Minibinder mutations against a Streptomyces DUF4158 protein

The target was a DUF4158 domain-containing protein from Streptomyces, possibly just one domain of the full protein. Its site was made of helices and adjoining loops, with hydrophobic side chains set among charged ones. All structures and outcomes here were computed, and none was tested by experiment.

Target sequence: MARTPLDLDELVEHWTLLKDEQALVSGKRGATRLGLAVLLKFYTQYGRFPRNRAELPGEAVEFVARSVQVPASELWVRWSAGRRRCTGRGR

Starting binder, 90 residues: SMSRIQKAIERFFRIEERKGRLSERKKRIRRLIERAYRRYGDSEEFIEALERLLAGDKEFVARFLLVYMKYEFGFPPEEFDELLDDDFFQ

Structure prediction before any mutation:
């Protein structure tokens, strides 16, 4: 289902890593850094974990990805593999 | 049988304890999480309880999110122990 895109003000306000948050993710690399950053911002904004990939706005993930210099595709590949119902198996 | 997230939580707390990172407050949170699991089991109510119990400590939450990410979203487990052992919050 299509979502309304986030505007720049919302990205800056809610999806910019603060100094303490940058420090928290700086020791990680790649998909782990991006995933941690995205989940941390989601949690600080909503007080909960995302239940599925669709709850993460693509624009927000791309915005965070640029700030931590990790392509968003690295997150999406891993996320798809982990949320399989009933089996837990990958491809 | 025990859920993947309950097993990950138990491992997370064992590693935090081994590394000397469990304050008395965090040990209390551990006990409350265990109690919540006994009450709610492998359910959304358990996840909601977990979310409330972790509130208020960004560093602890960030470290716990590695657990959540590795076990719920399919990140490779081969990095799991290394990621949890690192002092990346210094």
């Amino acid at each position: 289902m299509a979502r309304t895109p986030l505007d720049l003000d919302e990205l800056v306000e809610h999806w910019t890593l603060l100094k303490d948050e940058q420090a928290l993710v700086s020791g990680k690399r790649g998909a782990t850094r991006l995933g941690l950053a995205v989940l941390l911002k989601f949690y600080t904004q909503y007080g909960r974990f995302p239940r599925n990939r669709a709850e993460l706005p693509g624009e927000a993930v791309e915005f965070v990805a640029r700030s931590v210099q990790v392509p968003a595709s690295e997150l999406w590949v891993r996320w798809s593999a982990g949320r399989r119902r009933c089996t837990g198996r990958g491809r | 049988s025990m859920s993947r997230i309950q097993k990950a939580i138990e491992r997370f707390f064992r590693i935090e304890e081994r590394k000397g990172r469990l304050s008395e407050r965090k040990k209390r949170i551990r006990r409350l999480i265990e109690r919540a699991y006994r009450r709610y089991g492998d359910s959304e109510e358990f996840i909601e309880a977990l979310e409330r119990l972790l509130a208020g400590d960004k560093e602890f939450v960030a470290r716990f999110l590695l657990v959540y990410m590795k076990y719920e979203f399919g990140f490779p487990p081969e990095e799991f122990d290394e990621l949890l052992d690192d002092d990346f919050f210094q």

In the starting model, the binder's fourth helix lay across target L24, L36, L39, L40, Y43 and F49. Its third helix met target R48, F49 and R51, and the loop after the fourth helix reached target T32 and R78. Each trial mutated the running best, initially this design.

Trial 1 was K58->E/V61->A. Binder K58 had formed salt bridges with target D20 and E21, and binder V61 had rested against target Y43. The predicted effect on binding was strongly unfavorable, and the variant could not be placed reliably on the target. Putting an acid beside acids probably caused repulsion, and alanine would cover less of the tyrosine, but the two effects could not be separated.

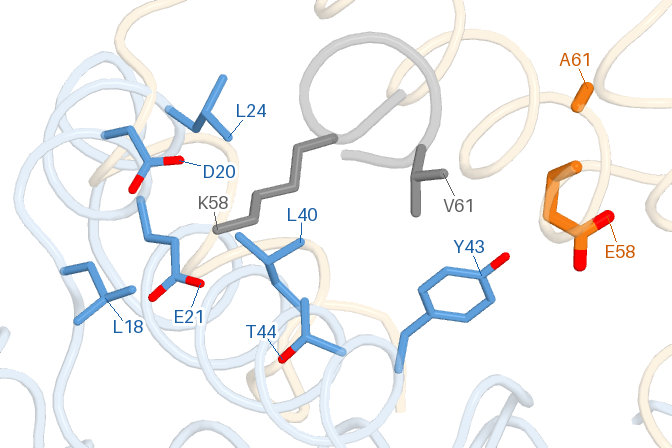
K58->E/V61->A laid onto the earlier pose near target D20, E21 and Y43, with old side chains gray, new ones orange and target residues blue. The close-ups each come from a single predicted structure, whose polar contacts are dashed; the text counts only contacts that most of the models share.

Trial 2 was P76->Y, at a binder loop proline that leaned on target R78. The variant was predicted to bind about as well as the running best and was not kept. The tyrosine made a backbone hydrogen bond to R78, and binder E44 added packing against target R51, apparently with little net benefit.

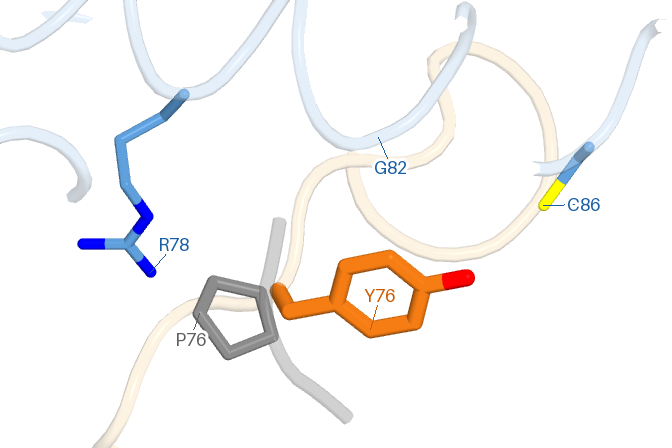
P76->Y with target R78, G82 and C86.

Trial 3 was I47->Y/P77->E. In the binder's third helix, I47 had only grazed target F49 and R51, while loop residue P77 had no lasting contact. Carrying both mutations, the binder was predicted to bind better, and it became the running best. Y47 lay against target R51 and binder L54 reached target F49, although binder A55 lost its backbone hydrogen bond to target Y43. E77 made no stable contact. An aromatic ring offers arginine a broad face, which may have helped, but neither mutation was tested alone.

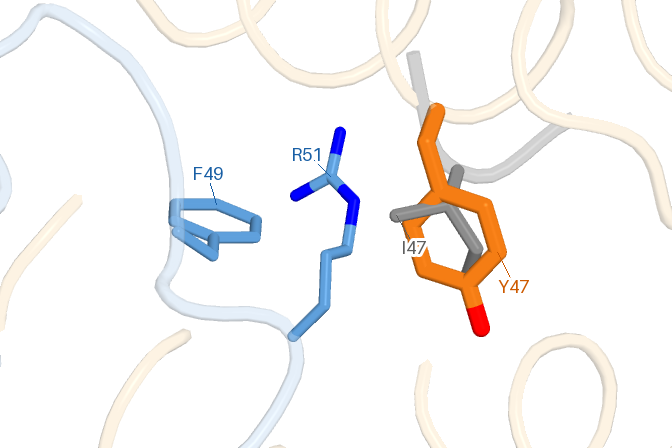
I47->Y with target F49 and R51.

Trial 4 was M2->L, near the binder's N terminus, where methionine had no regular contact with the target. The modelled grip was no tighter or looser than before, and the mutation was dropped. Leucine also stayed clear of the target, so this exchange of hydrophobic residues probably had little to act on.

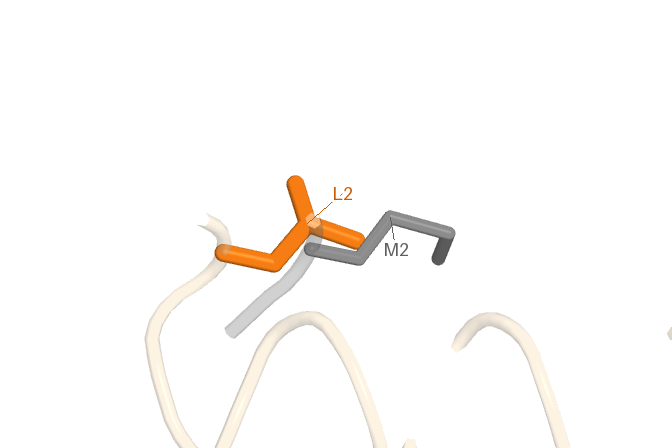
M2->L, with no target residue near enough to draw.

Trial 5 was D42->Q, at a binder loop residue with no persistent partner on the target. The computed call on binding was neutral, and the running best stood. Glutamine found no partner either, suggesting that this negative charge mattered little to the interface.

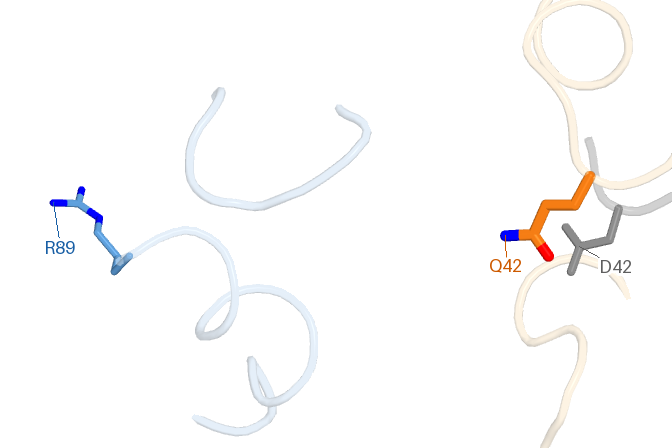
D42->Q with target R89.

Trial 6 was F64->Y/E82->W. Binder F64, in the fourth helix, had packed against target F49, and binder E82, in the fifth, had brushed target K28 and R29. The variant was expected to bind far less avidly than the running best, and it gave no trustworthy pose. A hydroxyl may have fitted poorly in the hydrophobic contact, or a bulky tryptophan may have suited the basic loop less than an acid did. The trial could not distinguish these explanations.

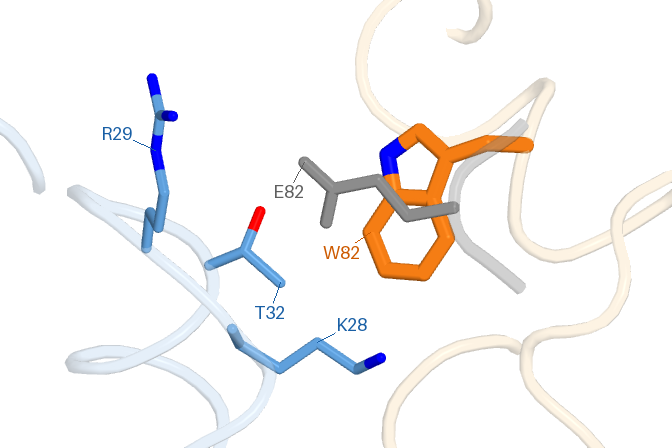
E82->W with target K28, R29 and T32.

Trial 7 was K58->Q/L65->I. Besides its salt bridges to target D20 and E21, binder K58 had touched target L24. Binder L65 had sat against target L39, L40 and F49. With these mutations, the binder was predicted to bind worse than the running best. Q58 kept the L24 contact but lost the salt bridges, while I65 kept the leucine's partners and added target L36. Binder A55 regained its bond to target Y43. The lost charge seemed the likelier cause, in line with trial 1, though a poorer fit of the branched isoleucine was not excluded.

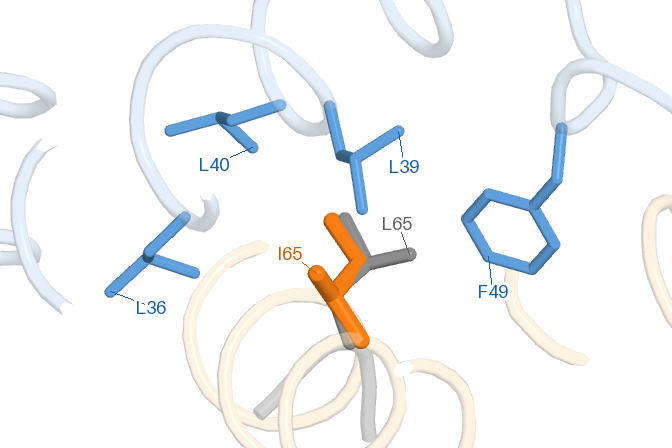
L65->I with target L36, L39, L40 and F49.

Trial 8 was S1->L/E72->L, at the binder's first residue and in its fourth helix. Neither position had been in sustained contact with the target. The predicted grip was essentially unchanged, and the pair was not kept. L1 remained free, and L72 packed against target N52. Binder F73 gained target L75 but lost L39, and binder P76 came off target R78, so the gains and losses may have cancelled.

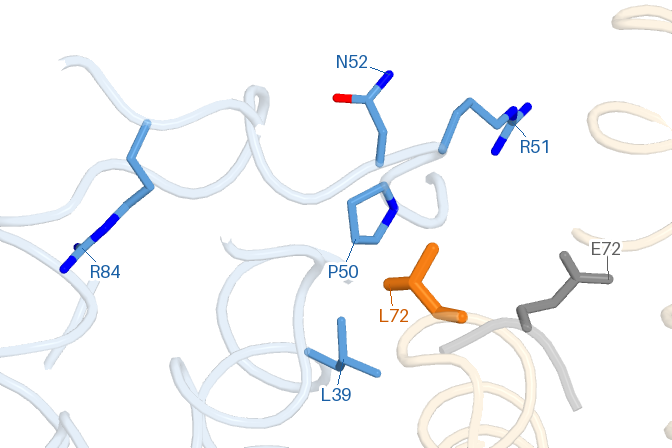
E72->L with target L39, P50, R51, N52 and R84.

Trial 9 was F64->L, replacing the binder ring that lay against target F49. Its effect on binding was computed to be unfavorable. Leucine hardly reached F49, and binder E51 lost its packing against target R48 and F49 along with its hydrogen bond to the F49 backbone. New contacts from binder I5, Y47 and L65 did not compensate. The size and flat shape of phenylalanine probably helped seat this whole patch, which hydrophobicity alone could not do.

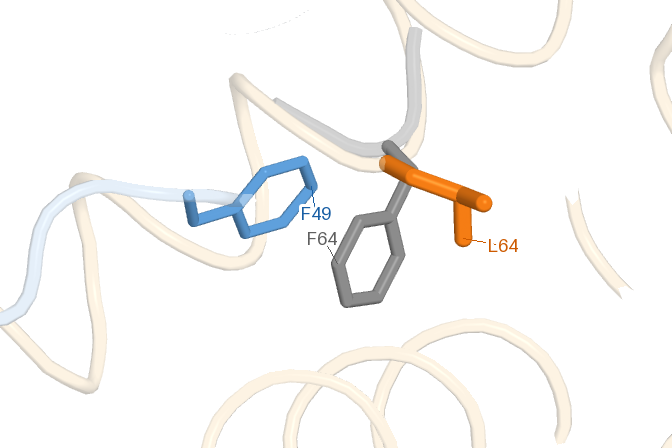
F64->L with target F49.

Trial 10 was E59->G/E79->Y. Binder E59, in the fourth helix, had rested on target L24, and binder loop residue E79 had formed a salt bridge with target R78. The variant was predicted to bind less avidly than the running best. G59 scarcely met L24. Y79 packed against target T32 and R78 and hydrogen-bonded to R78, while binder Y47 slipped off target R51. Glycine removes packing and tends to destabilize helices, and tyrosine gives up a charge pair, so either could have been responsible.

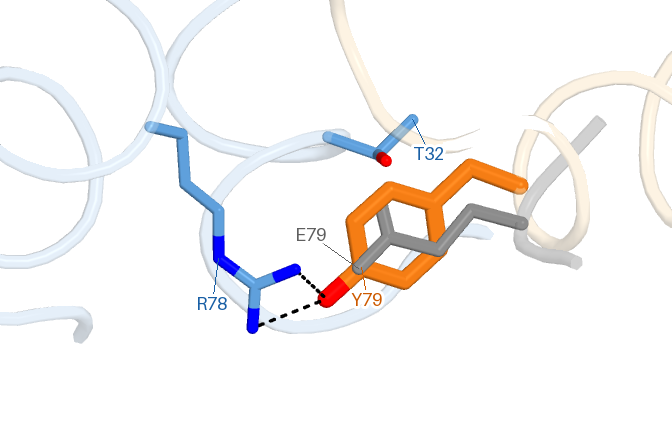
E79->Y with target T32 and R78.

Trial 11 was Y68->N, in the binder's fourth helix. The tyrosine had packed against target F49 and hydrogen-bonded to the backbone of target P50. Carrying this mutation, the binder was predicted to bind far worse, and no dependable pose emerged. Asparagine can form hydrogen bonds, but it was probably too short to reach the same backbone, and it had no ring to set against F49.

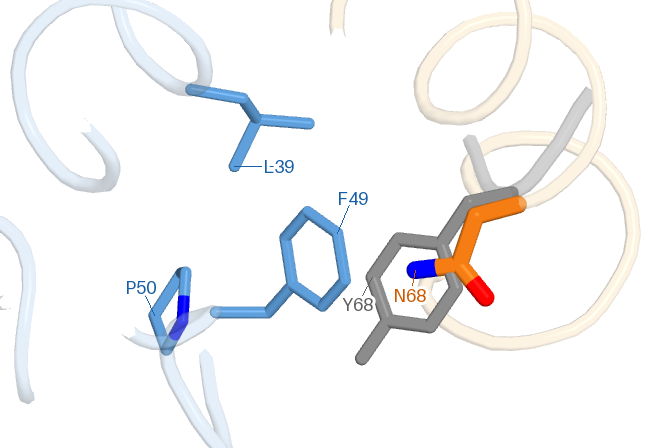
Y68->N with target L39, F49 and P50.

Trial 12 was M2->R, again at the N-terminal binder methionine that had no regular target contact. The modelled grip was tighter than before, and the variant became the running best. Arginine made no lasting contact either, so the contacts did not explain why it helped where leucine had not.

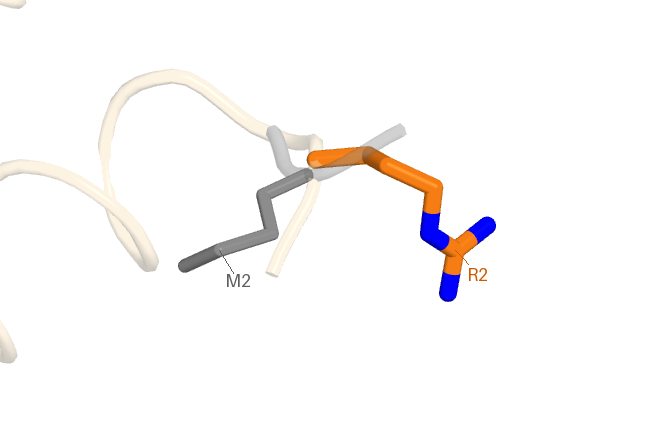
M2->R with the earlier binder laid onto the variant's pose and no target residue near enough to draw.

Trial 13 was F46->M/P76->Y. Binder F46, in the third helix, had no stable target contact, and binder P76 had leaned on target R78. The predicted effect on binding was favorable, and both mutations were carried forward. M46 stayed out of the interface, while Y76 formed a hydrogen bond with R78, backbone to backbone. Binder E77 bonded to the backbone of target T32, binder K58 packed against target L24, and binder F73 traded target R53 for R51. Replacing proline frees a backbone NH and may have let the loop settle. However, P76->Y alone had been neutral in trial 2, so the gain may have depended on M46 or on the mutations kept since then.

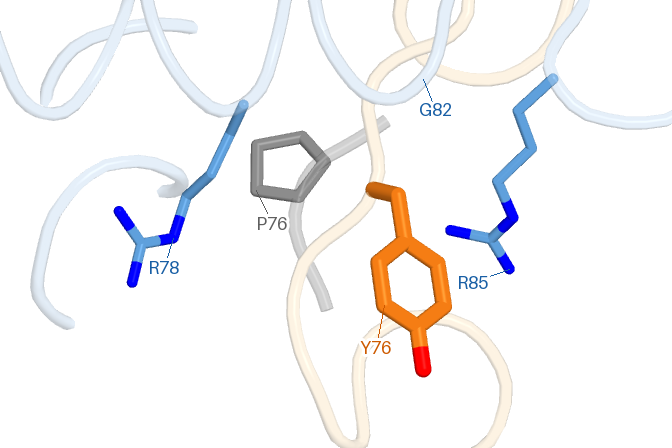
P76->Y near target R78, G82 and R85, with the earlier binder laid onto the variant's pose.

Trial 14 was L54->I/F75->L. Binder L54, in the third helix, had touched target F49, and binder loop residue F75 had nestled among target A31, T32, L75 and R78. The variant was expected to bind less avidly than the running best. I54 still met F49, but the new leucine at 75 lost A31 and T32. The hydrogen bonds from binder Y76 to target R78 and from binder E77 to the target T32 backbone disappeared, as did binder F80's packing on T32. This suggested that the ring had anchored the loop, although its replacement was not tested alone.

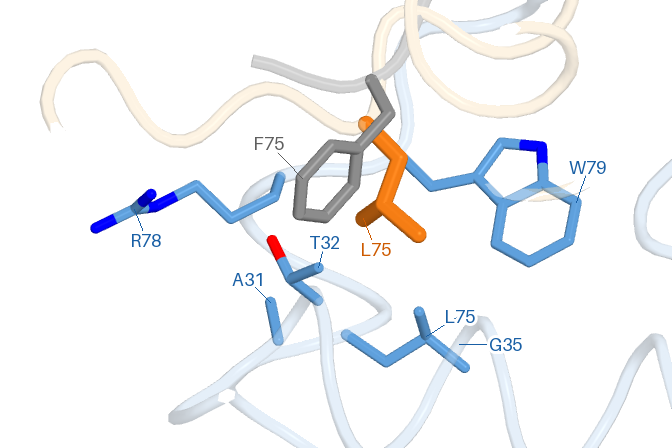
F75->L with target A31, T32, G35, L75, R78 and W79.

Trial 15 was E44->W, at a glutamate in the binder's third helix that formed a salt bridge with target R51. With tryptophan there, the binder was predicted to bind far worse than the running best. W44 found no steady partner. Binder E51 also lost its packing against target R48 and F49 and its hydrogen bond to the F49 backbone, although binder L65 gained target L36. The charge pair had probably helped hold this helix against the target loop.

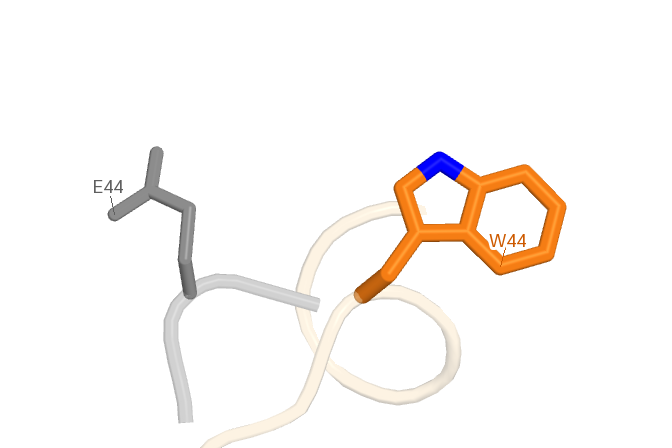
E44->W with the earlier binder laid onto the variant's pose and no target residue near enough to draw.

Trial 16 was R4->S, in the binder's first helix, where the arginine lay near the like charge of target R84. The computed grip was about the same as before, and the mutation was not kept. Serine made no regular contact, and binder F75 picked up target W79. Any repulsion between the arginines was presumably weak, perhaps screened by solvent.

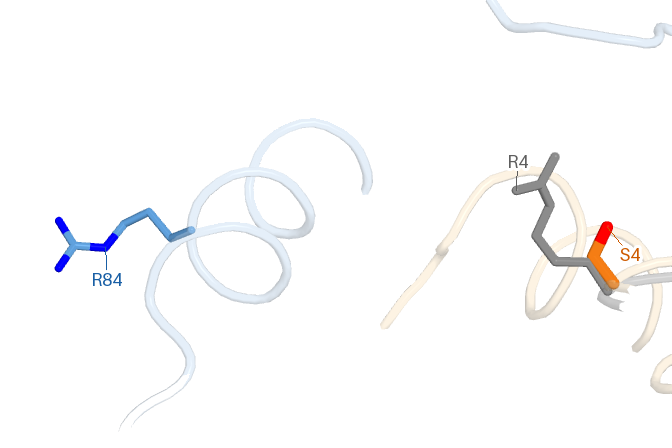
R4->S with target R84.

Trial 17 was A62->L/F73->H, both in the binder's fourth helix. A62 had lightly touched target L24, L36 and L40, and F73 had packed among target L39, P50, R51, N52 and W79. The predicted call on binding was strongly unfavorable. L62 pressed against the same target leucines, but H73 retained only W79. Despite some new contacts elsewhere, binder L65 lost target L40, binder M69 lost target T32, and binder Y76 lost its bond to target R78. The smaller, more polar histidine probably filled its pocket poorly, and leucine may also have propped the helix away.

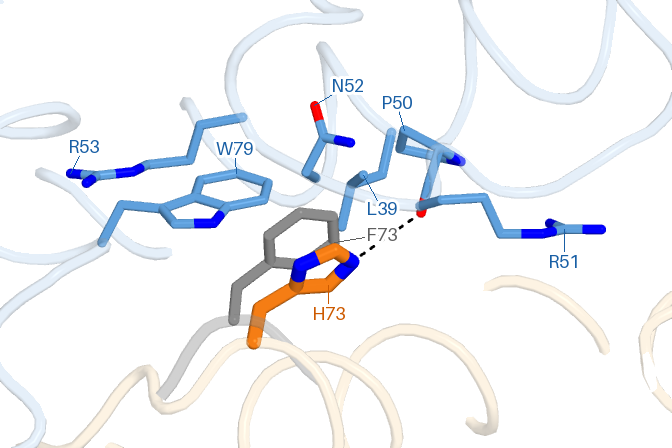
F73->H with target L39, P50, R51, N52, R53 and W79.

Trial 18 was A62->M, changing only the binder alanine that skimmed target L24, L36 and L40. The variant was predicted to bind less avidly than the running best. M62 packed against L24 and L36, and binder K58 and F75 gained contacts. However, binder L66 lost target L36, binder L83 lost target K28, and binder E77 lost its salt bridge with target R78. Together with trial 17, this suggested that a small residue at 62 let its neighbors sit close to the target.

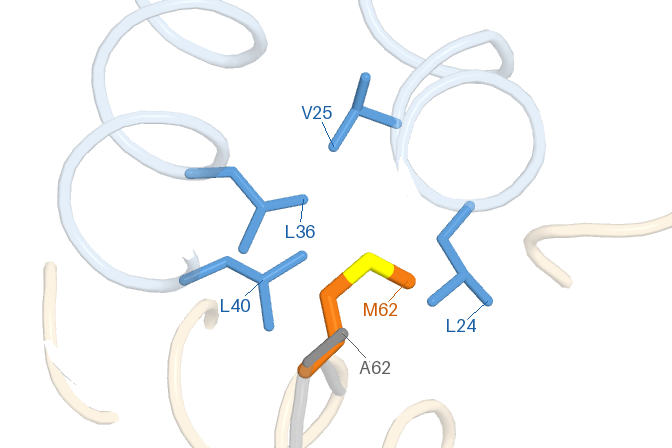
A62->M with target L24, V25, L36 and L40.

Trial 19 was R4->Q/F75->M. Binder R4 had been near target R84, and binder F75 had lain among target A31, T32, L75 and R78. Carrying this pair, the binder was predicted to bind worse than the running best. Q4 had no steady contact, M75 only grazed T32 and R78, and the pose shifted. Binder E79 and L83 gained contacts, but binder F73 left target R51, and the same Y76 and E77 hydrogen bonds were lost as in trial 14. Since serine had been tolerated at position 4, losing the ring at 75 was the likelier cause.

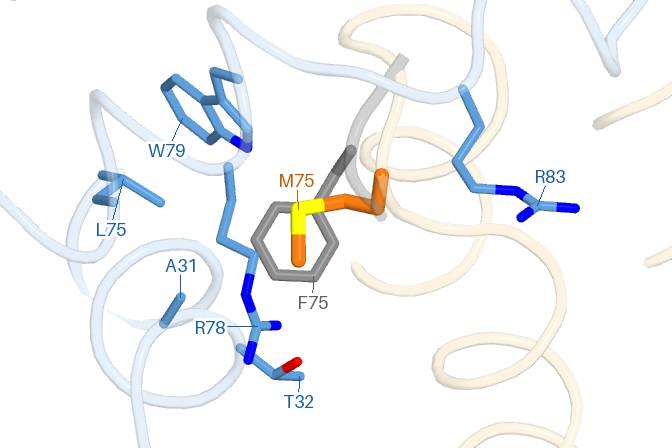
F75->M with target A31, T32, L75, R78, W79 and R83.

The best design overall came from trial 13 and carried M2->R/F46->M/I47->Y/P76->Y/P77->E. It was predicted to bind far better than the starting design, with a confidently modelled interface.

Final sequence: SRSRIQKAIERFFRIEERKGRLSERKKRIRRLIERAYRRYGDSEEMYEALERLLAGDKEFVARFLLVYMKYEFGFYEEEFDELLDDDFFQ

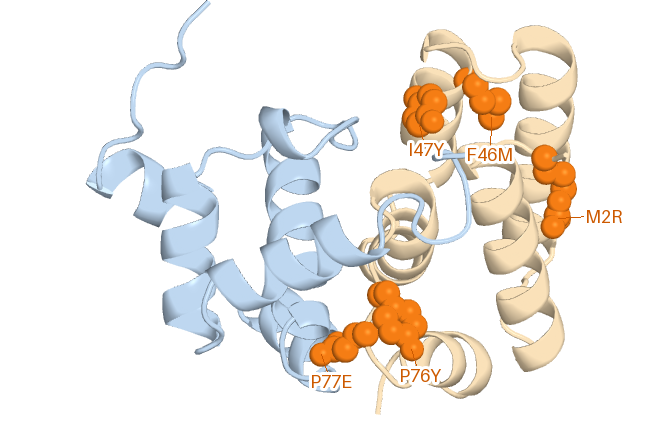
The final complex, with the target pale blue, the binder pale orange and side chains that differ from the start shown as orange spheres.

The predictions favored a binder that surrounded target F49 with well-fitted hydrophobic side chains. Single mutations supported phenylalanine at binder 64 and tyrosine at 68, whose hydroxyl could also reach the target P50 backbone. Binder L50 and L54 completed that patch, while L65, L66 and M69 covered the target helix bearing L36, L39 and L40. Position 62 appeared to need a small residue. Paired mutations gave less direct support for phenylalanine at binder 73, beside target L39 and W79, and at 75, beside target T32 and R78.

Around this core, the predictions favored complementary charges. Binder E44, the best supported, joined E51 in pairing with target R51, against which binder Y47 also packed. Binder K58 faced target D20 and E21. The binder loop held target R78 and T32 through the Y76 backbone and the E77 side chain. R2 was favored for reasons the contacts did not reveal.

The models argued against shrinking the core aromatics or making them more polar, removing the charge at binder 44 or 58, and adding bulk at 62. New contacts often failed to improve predicted binding when established ones nearby were lost.